# An antibody against a Ralstonia immunity protein

A tryptophan sits on a helix of the target, about a turn away from a glutamate and a lysine, so an antibody approaching it meets both aromatic and charged surface. The target is an Immunity protein 30 domain-containing protein from Ralstonia, and the binder is an antibody Fv.

Target sequence: MRWRLAYGMRVASIDKMASISKCGRNCKSLFDKTRTPFPASLRSNEMTTGNLEILLEKLRKAVTEEASVAAIDAALFSLSSYHSPQSIEVMLGLLDDSFDADEGMFSLIHAAEAFDDSVYVEHMLVALPSLKNKAPKWSSIIMMRAINNQTTRDALVKAVRAAGPEVKQAVMWLCEKINQRSVEFVSKTLPVMLAAK

Starting design: VH: QVQLVQSGAEVKKPGASVKVSCKASGYTFTSFYIHWVRQAPGQGLEWMGYIYPLIDYTSYHQNFKDRVTMTRDTSISTAYMELSRLRSDDTAVYYCARLFLSDGRVYGLAIWGQGTTVTVSS VL: DIVMSQSPSSLSASVGDRVTITCKSSQSLDFFGDGKDLLAWYQQKPGKSPKLLIYWNTTLHSGVPDRFSGSGSGTDFTLTISSLQPEDFATYYCQQSLDGYTFGQGTKLEIK

Folding the sequences together gives this model.
């Protein structure tokens, strides 16, 4: 057995990597939006922009500096009571195809998907033109998850129809790549592609 | 048996346009992307763009975007590529090719037309 | 724009030789994260249409002899012919399908 020797790196992610690799093509668990988000906690009715930005910066550091699933989960837990839609673009903007533990990336996705479908897809589409270039794998996964859930797909079709050319081009590109991967999604990508045309 | 049969050779003057046809048979024409690729004499393959006939969607390489138009006629299972404002360096063999949609078995330009020679000379 | 660079541009070899052709992309082609990099290899003989050999970097197209193989990942890819046959003398092209469908400049394989 050959181990990846990286002092200070995670070893426990081998089981997570194997689980994700078993979910390769056609795996519904990677694309199923019904996964439970991080637990709901106390809800605060008081938010200041400064407090939100402090928590968002904690999340950025959890991904980029600490590179730790535990740190990401803790930062997301602190954010959960604020329920600010502005957080969606930060959560999705931190997706990174090079991040070692896919669980940390799914924590970001689940937190973003906890918002109402129309709010989620609106902010997802704003992020998508940049995200498709810097994290194409995770971009395809969040698109797959959105089209696989009927309620989210319907909201997506509506939002894409109203979107500008740059967003429509990004959506069309992702749908083509998804079609390259799995023919079973063609019936689901087609209404999105028609909206983006 | 899946086939792509292209129209015959053409000789054009600079500034003219050319329209090459690609007739498909042996499969459901609308279900597959049709790509256009050209090859100048002694040169490599140059991707021009594609059409998705089901939704009449086109994507062009930037080098051709202002001169190329790709269309289709689904009633006769035929794709077309029209290149306008021809120059002598547009002299090439023009190919259509079918892209399989992902089905877990094949991805790539597996079925090609025979090619259409277009000569642009004054 | 994704630039595809092939090396060498030409080579001479004898029947029975092992041949390698390399292809480098300006961006990673590891889109799906499962080893199915968005790279294909084509063979073309003079006066003929190109023929698909390999897709997703390592998957042989139906009817292609198993002496052909693809390897590498990310940005660096290799086509290997393990024992050249007379019918293998041709020009070979790599192609990316991540953003557009652009080809490398080609590698001409000639009989020595």
């Amino acid at each position: 057995m050959r181990w990846r020797l990286a002092y200070g790196m995670r070893v426990a992610s081998i089981d997570k990597m194997a689980s994700i690799s078993k979910c390769g093509r056609n795996c519904k668990s990677l694309f199923d939006k019904t996964r439970t988000p991080f637990p709901a906690s106390l809800r605060s009715n008081e938010m200041t922009t400064g407090n939100l930005e402090i928590l968002l910066e904690k999340l950025r550091k959890a991904v980029t500096e600490e590179a730790s699933v535990a740190a990401i989960d803790a930062a997301l837990f602190s954010l959960s009571s604020y329920h600010s839609p502005q957080s969606i673009e930060v959560m999705l903007g931190l997706l990174d195809d090079s991040f070692d533990a896919d669980e940390g990336m799914f924590s970001l996705i689940h937190a973003a998907e906890a918002f109402d479908d129309s709010v989620y897809v609106e902010h997802m589409l704003v992020a998508l033109p940049s995200l498709k270039n810097k994290a194409p794998k995770w971009s395809s996964i969040i698109m797959m998850r959105a089209i696989n859930n009927q309620t989210t797909r319907d909201a997506l079709v509506k939002a894409v129809r109203a979107a500008g050319p740059e967003v429509k081009q990004a959506v069309m590109w992702l749908c083509e790549k998804i079609n390259q991967r799995s023919v079973e999604f063609v019936s689901k990508t087609l209404p999105v592609m028609l909206a983006a045309k | 048996q899946v086939q792509l049969v292209q129209s015959g050779a053409e000789v054009k003057k600079p500034g003219a346009s050319v329209k090459v046809s690609c007739k498909a048979s042996g499969y459901t024409f609308t279900s597959f992307y049709i790509h256009w690729v050209r090859q100048a004499p002694g040169q490599g393959l140059e991707w021009m763009g594609y059409i998705y006939p089901l939704i009449d969607y086109t994507s062009y390489h930037q080098n051709f975007k202002d001169r190329v138009t790709m269309t289709r006629d689904t009633s006769i299972s035929t794709a077309y590529m029209e290149l306008s404002r021809l120059r002598s360096d547009d002299t090439a063999v023009y190919y259509c090719a079918r892209l399989f949609l992902s089905d877990g078995r094949v991805y790539g330009l597996a079925i090609w037309g025979q090619g259409t020679t277009v000569t642009v000379s004054s | 724009d994704i630039v595809m660079s092939q090396s060498p541009s030409s080579l001479s070899a004898s029947v029975g030789d092992r041949v390698t052709i390399t292809c480098k992309s300006s961006q990673s082609l590891d889109f799906f994260g499962d080893g199915k990099d968005l790279l294909a290899w084509y063979q073309q003989k003079p006066g003929k249409s190109p023929k698909l050999l390999i897709y997703w970097n390592t998957t042989l197209h139906s009817g292609v002899p198993d002496r052909f193989s693809g390897s590498g990942s990310g940005t660096d890819f290799t086509l290997t012919i393990s024992s050249l046959q007379p019918e293998d003398f041709a020009t070979y092209y790599c192609q990316q399908s991540l953003d557009g469908y652009t080809f490398g400049q080609g590698t001409k394989l000639e009989i020595k």

All structures and binding outcomes here are computed, not measured. Antibody residues are marked heavy or light and numbered sequentially along each chain; unmarked residues are the target's. Each step mutates the parent, the best design so far.

## The light chain loops and heavy CDR-H2

Light Ser97, in CDR-L3, makes a backbone hydrogen bond with Lys177. Is a gain, a loss or no change predicted from light Ser97Asp?

No change, so the parent stays. The backbone bond, which needs no particular side chain, persists. Heavy Tyr50 adds a hydrogen bond to Glu176 without evident benefit.

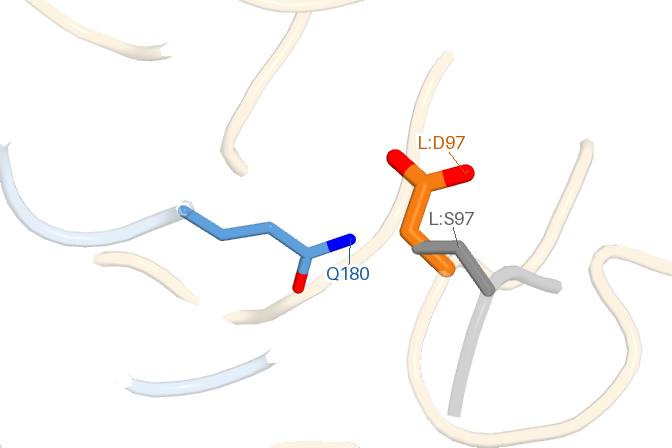
Light Ser97Asp near Gln180, with the old side chain gray, the new one orange and the target blue. Each close-up shows one of several predicted models, with close polar atoms joined by dashes; the text counts only contacts that most of the models share.

Light Phe31, in CDR-L1, lies against Pro136, Ser140, Trp173 and Lys177. Does light Phe31Glu improve predicted binding, or is it a liability?

It is a severe liability, and the complex can no longer be modelled reliably. A carboxylate is probably a poor substitute for a ring nestled against proline and tryptophan.

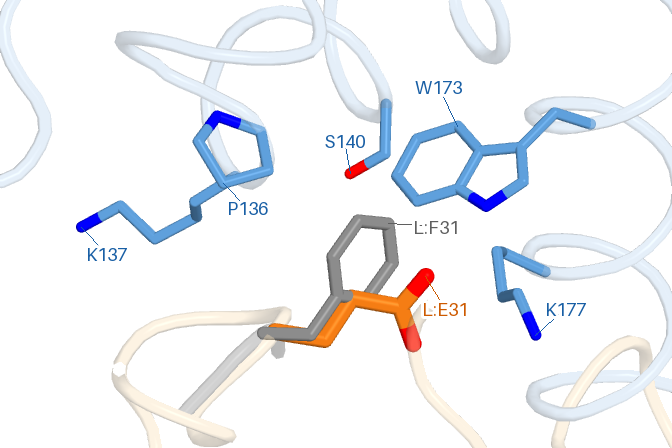
Light Phe31Glu, overlaid on the parent's pose, among Pro136, Ser140, Trp173 and Lys177.

Heavy Tyr52, in CDR-H2, rests on Met193, while heavy Val106, in CDR-H3, has no lasting contact. Is heavy Tyr52Asn with heavy Val106Leu a predicted gain, a loss or neutral?

A gain, and both mutations enter the parent. The asparagine only grazes Met193 and the leucine finds no steady partner. Elsewhere, heavy Tyr33 and heavy Tyr50 form hydrogen bonds to Glu176 as light Tyr101 gives up its own, heavy Tyr57 reaches Lys197, and the charge of light Lys36 no longer crowds Arg181. The benefit may be indirect, and neither mutation can be credited alone.

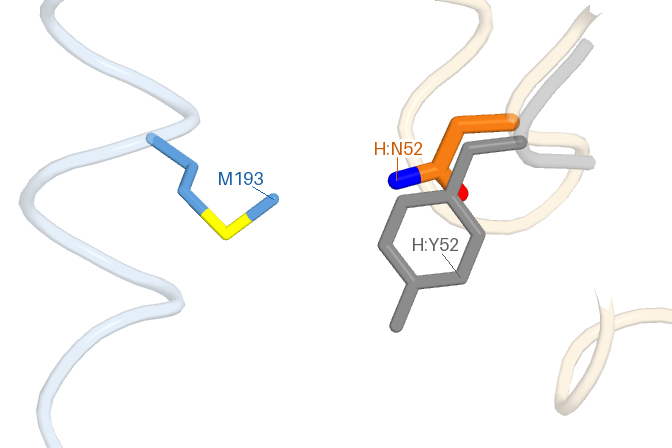
Heavy Tyr52Asn beside Met193.

Light Leu38, in CDR-L1, touches Lys177. Does light Leu38Thr leave predicted binding better or worse than the parent's?

Neither, and leucine stays. Threonine lets go of Lys177, and heavy chain contacts with Leu190 and Asn179 lapse, apparently at little cost.

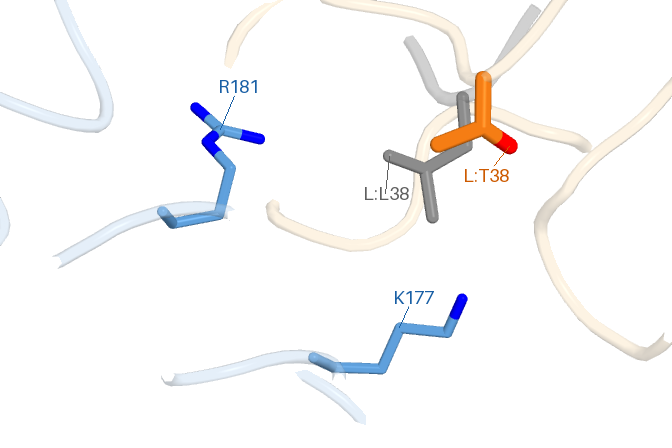
Light Leu38Thr with Lys177 and Arg181.

In the same loop, light Phe32 leans on Ile14, Lys177 and Arg181. Should we expect a gain, a loss or no change from light Phe32Trp?

No change, so phenylalanine is kept. The larger ring holds the same partners and adds Ser140, perhaps offset by lost heavy chain contacts with Asn179 and Lys197.

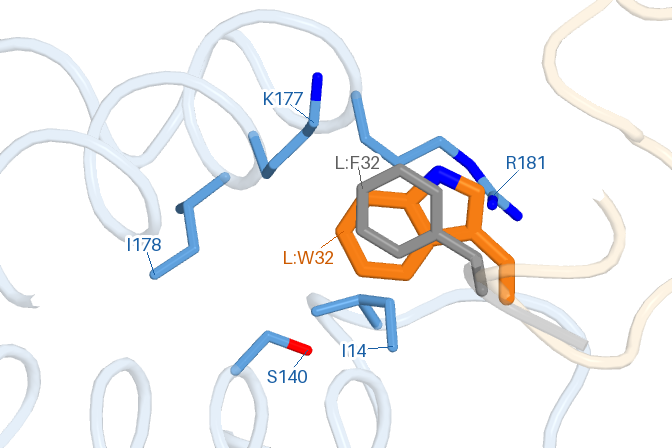
Light Phe32Trp among Ile14, Ser140, Lys177 and Arg181.

## Side chains of CDR-H1, CDR-H2 and CDR-L1

Heavy Tyr33, in CDR-H1, lies against Glu176 and hydrogen-bonds to it, while light Phe32 meets Ile14, Lys177 and Arg181. Does heavy Tyr33Arg with light Phe32Ile help or harm modelled binding?

It does great harm, leaving no dependable pose. Arginine might seem to suit a glutamate, but the pair removes aromatic rings that probably supply shape complementarity. Either mutation, or both, could be responsible.

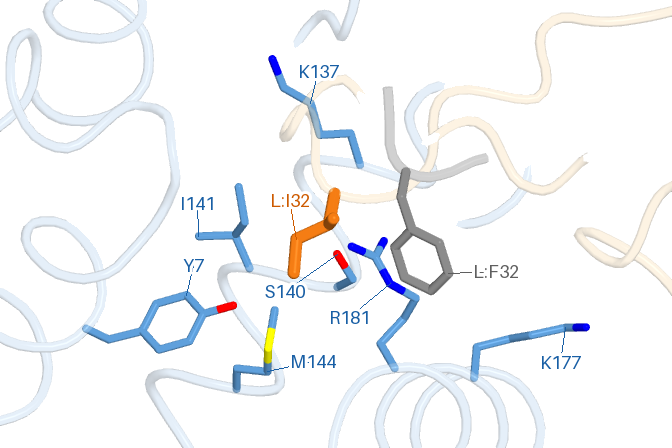
Light Phe32Ile with nearby residues including Ser140, Lys177 and Arg181.

Heavy Ile55 sits against Met172, Met193 and Leu194, with a backbone hydrogen bond to Lys197. Would you label heavy Ile55Trp a gain, a loss or neutral for predicted binding?

A large loss, with the antibody's placement now uncertain. The patch is hydrophobic, but an indole is probably too bulky for the space isoleucine fills.

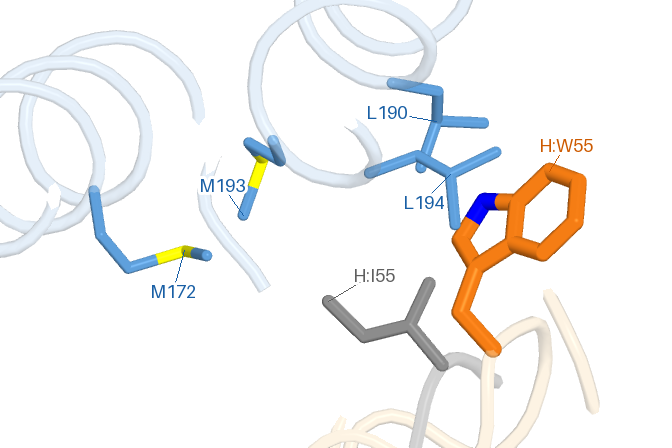
Heavy Ile55Trp among Met172, Leu190, Met193 and Leu194.

Light Phe31 covers the patch around Pro136 and Trp173, and light Lys36 touches Arg181 and makes a backbone hydrogen bond with it. Is computed binding better or worse with light Phe31Lys and light Lys36Trp?

Far worse, and no trustworthy pose emerges. A charge again replaces the phenylalanine ring, a plausible cause, though the added tryptophan may contribute.

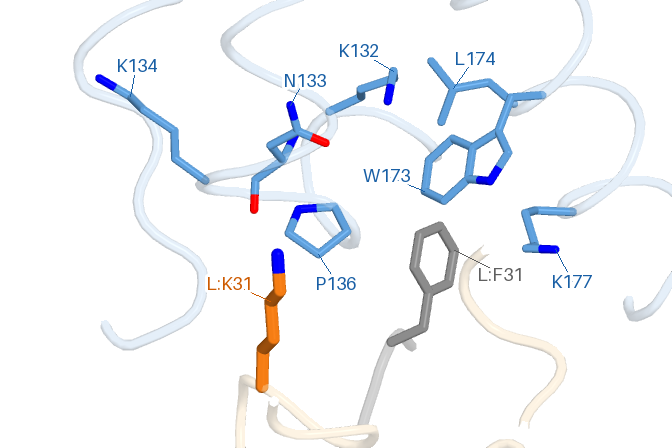
Light Phe31Lys, overlaid on the parent's pose, near Pro136, Trp173 and Lys177.

Heavy Tyr57, in CDR-H2, rests on Met172 and Lys197. Does heavy Tyr57Val bring a predicted gain, a loss or no change?

A large loss. Valine still reaches both residues, but heavy Ser102 parts from Asn179 and light Phe32 from Lys177. The ring may help seat the antibody, although the local contacts do not explain so steep a drop.

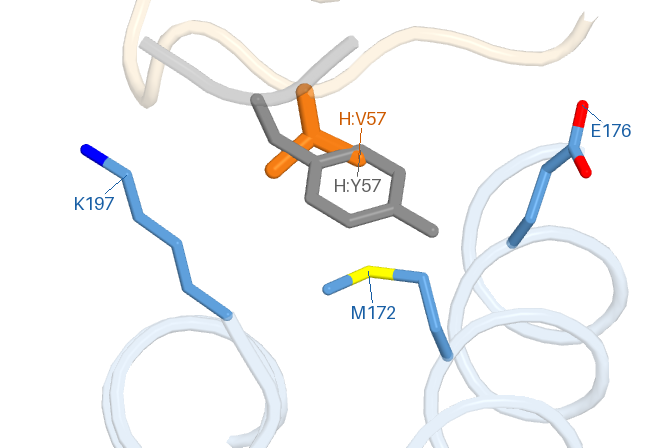
Heavy Tyr57Val with Met172, Glu176 and Lys197.

## CDR-L3 and the surrounding loops

Light Ser97 still makes its backbone bond with Lys177, now in a parent carrying heavy Asn52 and heavy Leu106. Does light Ser97Asp improve predicted binding here, or is it a liability?

It improves it and is carried forward. Aspartate keeps the backbone bond and adds a hydrogen bond to Gln180. CDR-H3 trades contacts: heavy Leu101 and heavy Gly104 engage Val183, heavy Ser102 leaves Asn179, heavy Tyr107 loses its bond to Gln180, and heavy Arg105 nears the similarly charged Arg181. Since this mutation was neutral earlier, its value seems to depend on the heavy chain background.

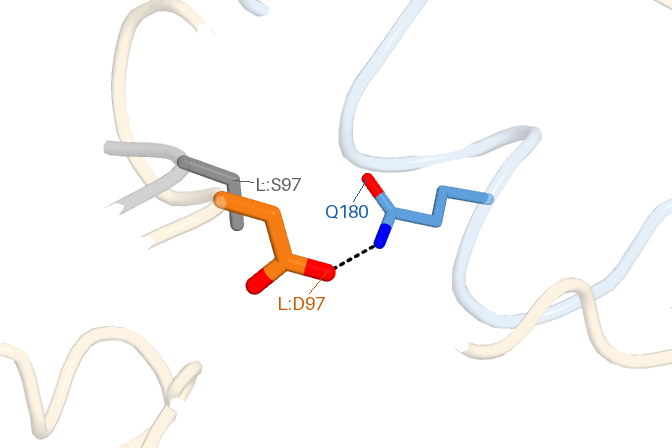
Light Ser97Asp beside Gln180.

Heavy Leu54 touches Leu190, and light Asp97 bonds with Lys177 and Gln180. Is heavy Leu54Ser with light Asp97Ser a gain, a loss or neutral in the prediction?

A large loss, without a reliable pose. The light mutation merely restores the previous parent, which did dock, so suspicion falls on replacing hydrophobic heavy Leu54 with a small polar residue.

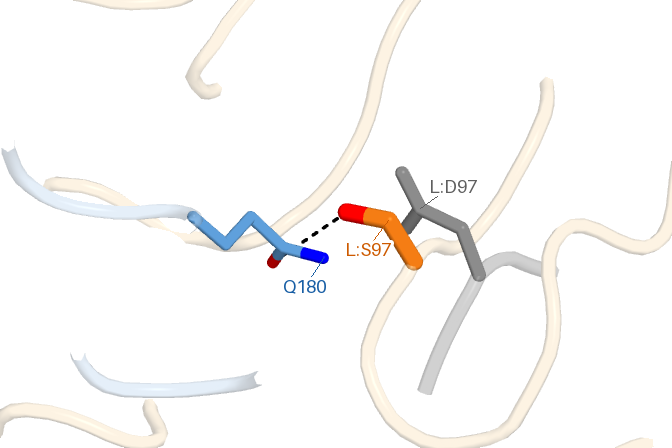
Light Asp97Ser beside Gln180.

In this parent, heavy Tyr57 contacts Met172. Is binding expected to be better or worse after heavy Tyr57Ala?

Worse. Alanine makes no lasting contact, and heavy Arg105 stops packing against Arg181. Both smaller replacements suggest that the ring matters, though their different parents make the sizes of the losses hard to compare.

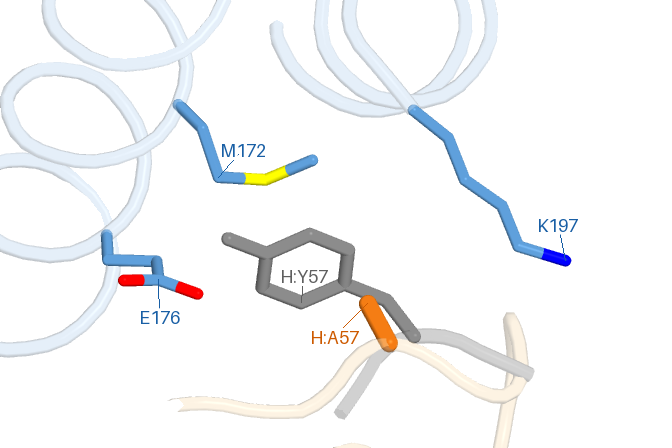
Heavy Tyr57Ala with Met172, Glu176 and Lys197.

Heavy Gly104 bonds backbone to backbone with Val183, and light Phe31 meets Pro136, Ser140, Trp173 and Lys177. Is a gain, a loss or no change computed for heavy Gly104Ala with light Phe31Arg?

A large loss. Alanine preserves the backbone bond, but arginine retains only Pro136, the pose shifts, and CDR-H3 loses packing against Gln180 and Val183. This fits a need for the phenylalanine ring, without clearing the alanine.

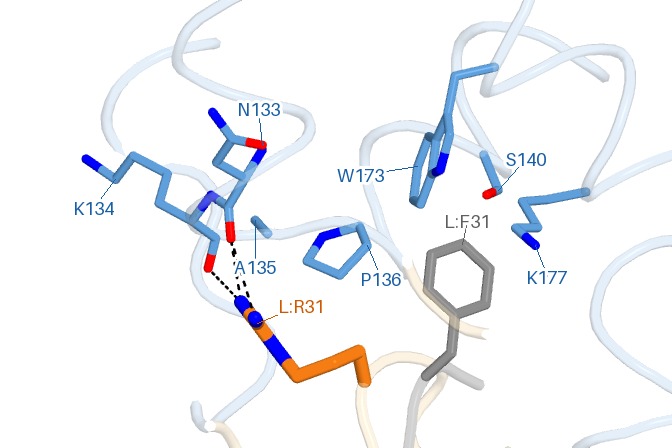
Light Phe31Arg near Pro136, Ser140, Trp173 and Lys177.

Light Leu98, in CDR-L3, lies on Trp173 and makes backbone hydrogen bonds with Trp173 and Lys177. Does light Leu98Phe help or hinder predicted binding?

It helps, and joins the parent. Phenylalanine keeps those contacts and reaches Pro136, while light Asp99 settles against Trp173. A flat ring probably covers the proline and tryptophan surface more fully than leucine does.

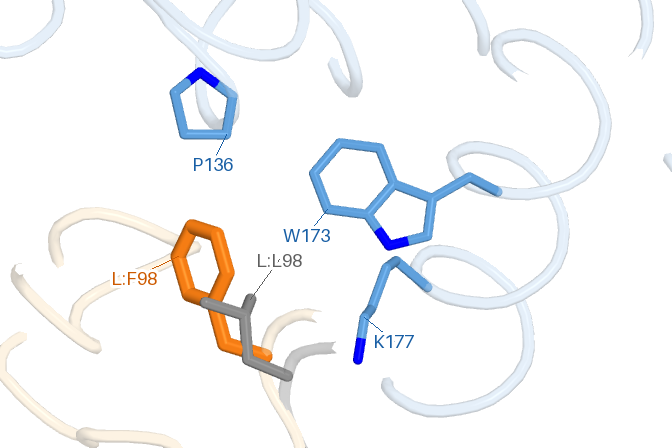
Light Leu98Phe with Pro136, Trp173 and Lys177.

## CDR-L2 and CDR-H3

Light Asn57, in CDR-L2, has no steady partner on the target. Would you call light Asn57Gly a predicted gain, a loss or neutral?

Neutral, and it is not kept. Light Leu38 picks up Lys177, but the glycine itself seems too distant to matter.

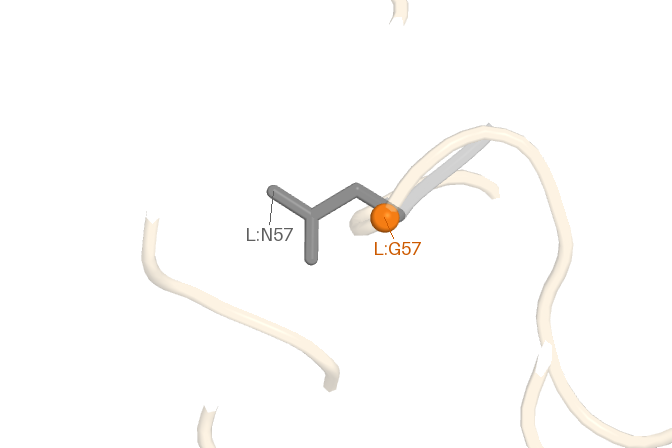
Light Asn57Gly, with no target residue close enough to draw.

Heavy Ser102 makes no persistent contact in this parent. Does heavy Ser102Ile leave modelled binding better or worse?

Neither, so serine stays. Isoleucine also finds no partner, and hydrophobic bulk presumably earns nothing without a surface to bury.

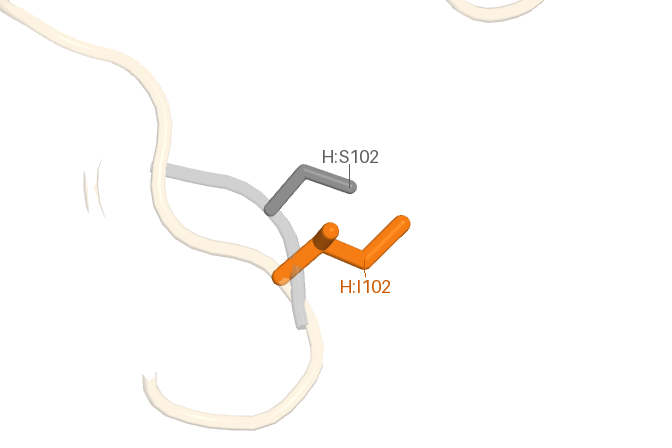
Heavy Ser102Ile, with no target residue within drawing range.

Heavy Leu106 now rests on Gln180 and Val183 and bonds backbone to backbone with Gln180. Is a gain, a loss or no change expected from heavy Leu106Tyr?

No change, and leucine remains. Tyrosine makes the same contacts, suggesting that either side chain serves. Light Phe32 gains Ile14, while heavy Leu54 loses Leu190 and heavy Leu101 loses Val183.

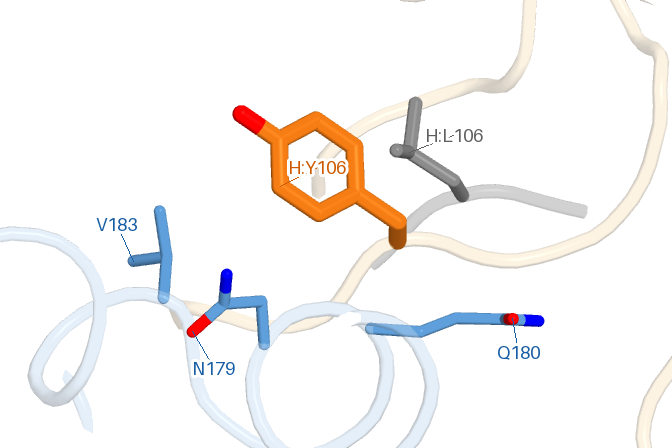
Heavy Leu106Tyr with Asn179, Gln180 and Val183.

## The whole interface

The best design carries heavy Tyr52Asn, heavy Val106Leu, light Ser97Asp and light Leu98Phe. It is predicted to bind far better than the start, with a confidently modelled interface.

Final design: VH: QVQLVQSGAEVKKPGASVKVSCKASGYTFTSFYIHWVRQAPGQGLEWMGYINPLIDYTSYHQNFKDRVTMTRDTSISTAYMELSRLRSDDTAVYYCARLFLSDGRLYGLAIWGQGTTVTVSS VL: DIVMSQSPSSLSASVGDRVTITCKSSQSLDFFGDGKDLLAWYQQKPGKSPKLLIYWNTTLHSGVPDRFSGSGSGTDFTLTISSLQPEDFATYYCQQDFDGYTFGQGTKLEIK

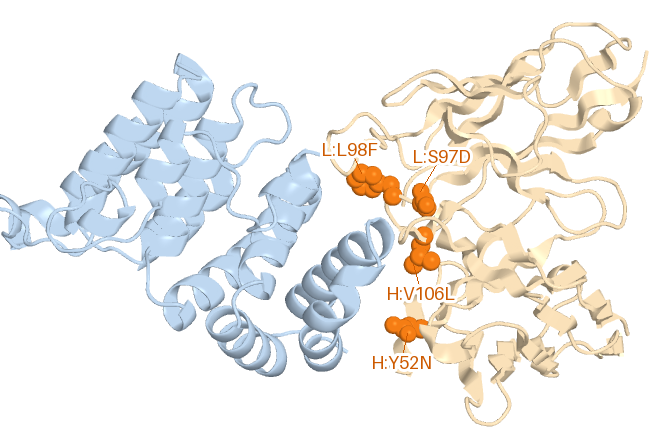
The final complex, with the target pale blue, the antibody pale orange and side chains that differ from the start as orange spheres.

The predictions favor aromatic rings at light 31 and light 98, against Pro136 and Trp173, and accept phenylalanine or tryptophan at light 32. Polar contacts lie alongside: heavy Tyr33 and heavy Tyr50 bond to Glu176, light Asp34 forms a salt bridge with Arg181, and light Asp97 bonds to Gln180 when heavy Asn52 and heavy Leu106 are present.

In CDR-H2 they favor medium aliphatic side chains at heavy 54 and heavy 55, against Leu190, Met193 and Leu194, and tyrosine at heavy 57, over Met172. CDR-H3 holds Gln180 and Val183 through backbone bonds and packing, with leucine or tyrosine at heavy 106.

They argue against charge at light 31, great bulk at heavy 55, small side chains at heavy 57 and, probably, a small polar residue at heavy 54.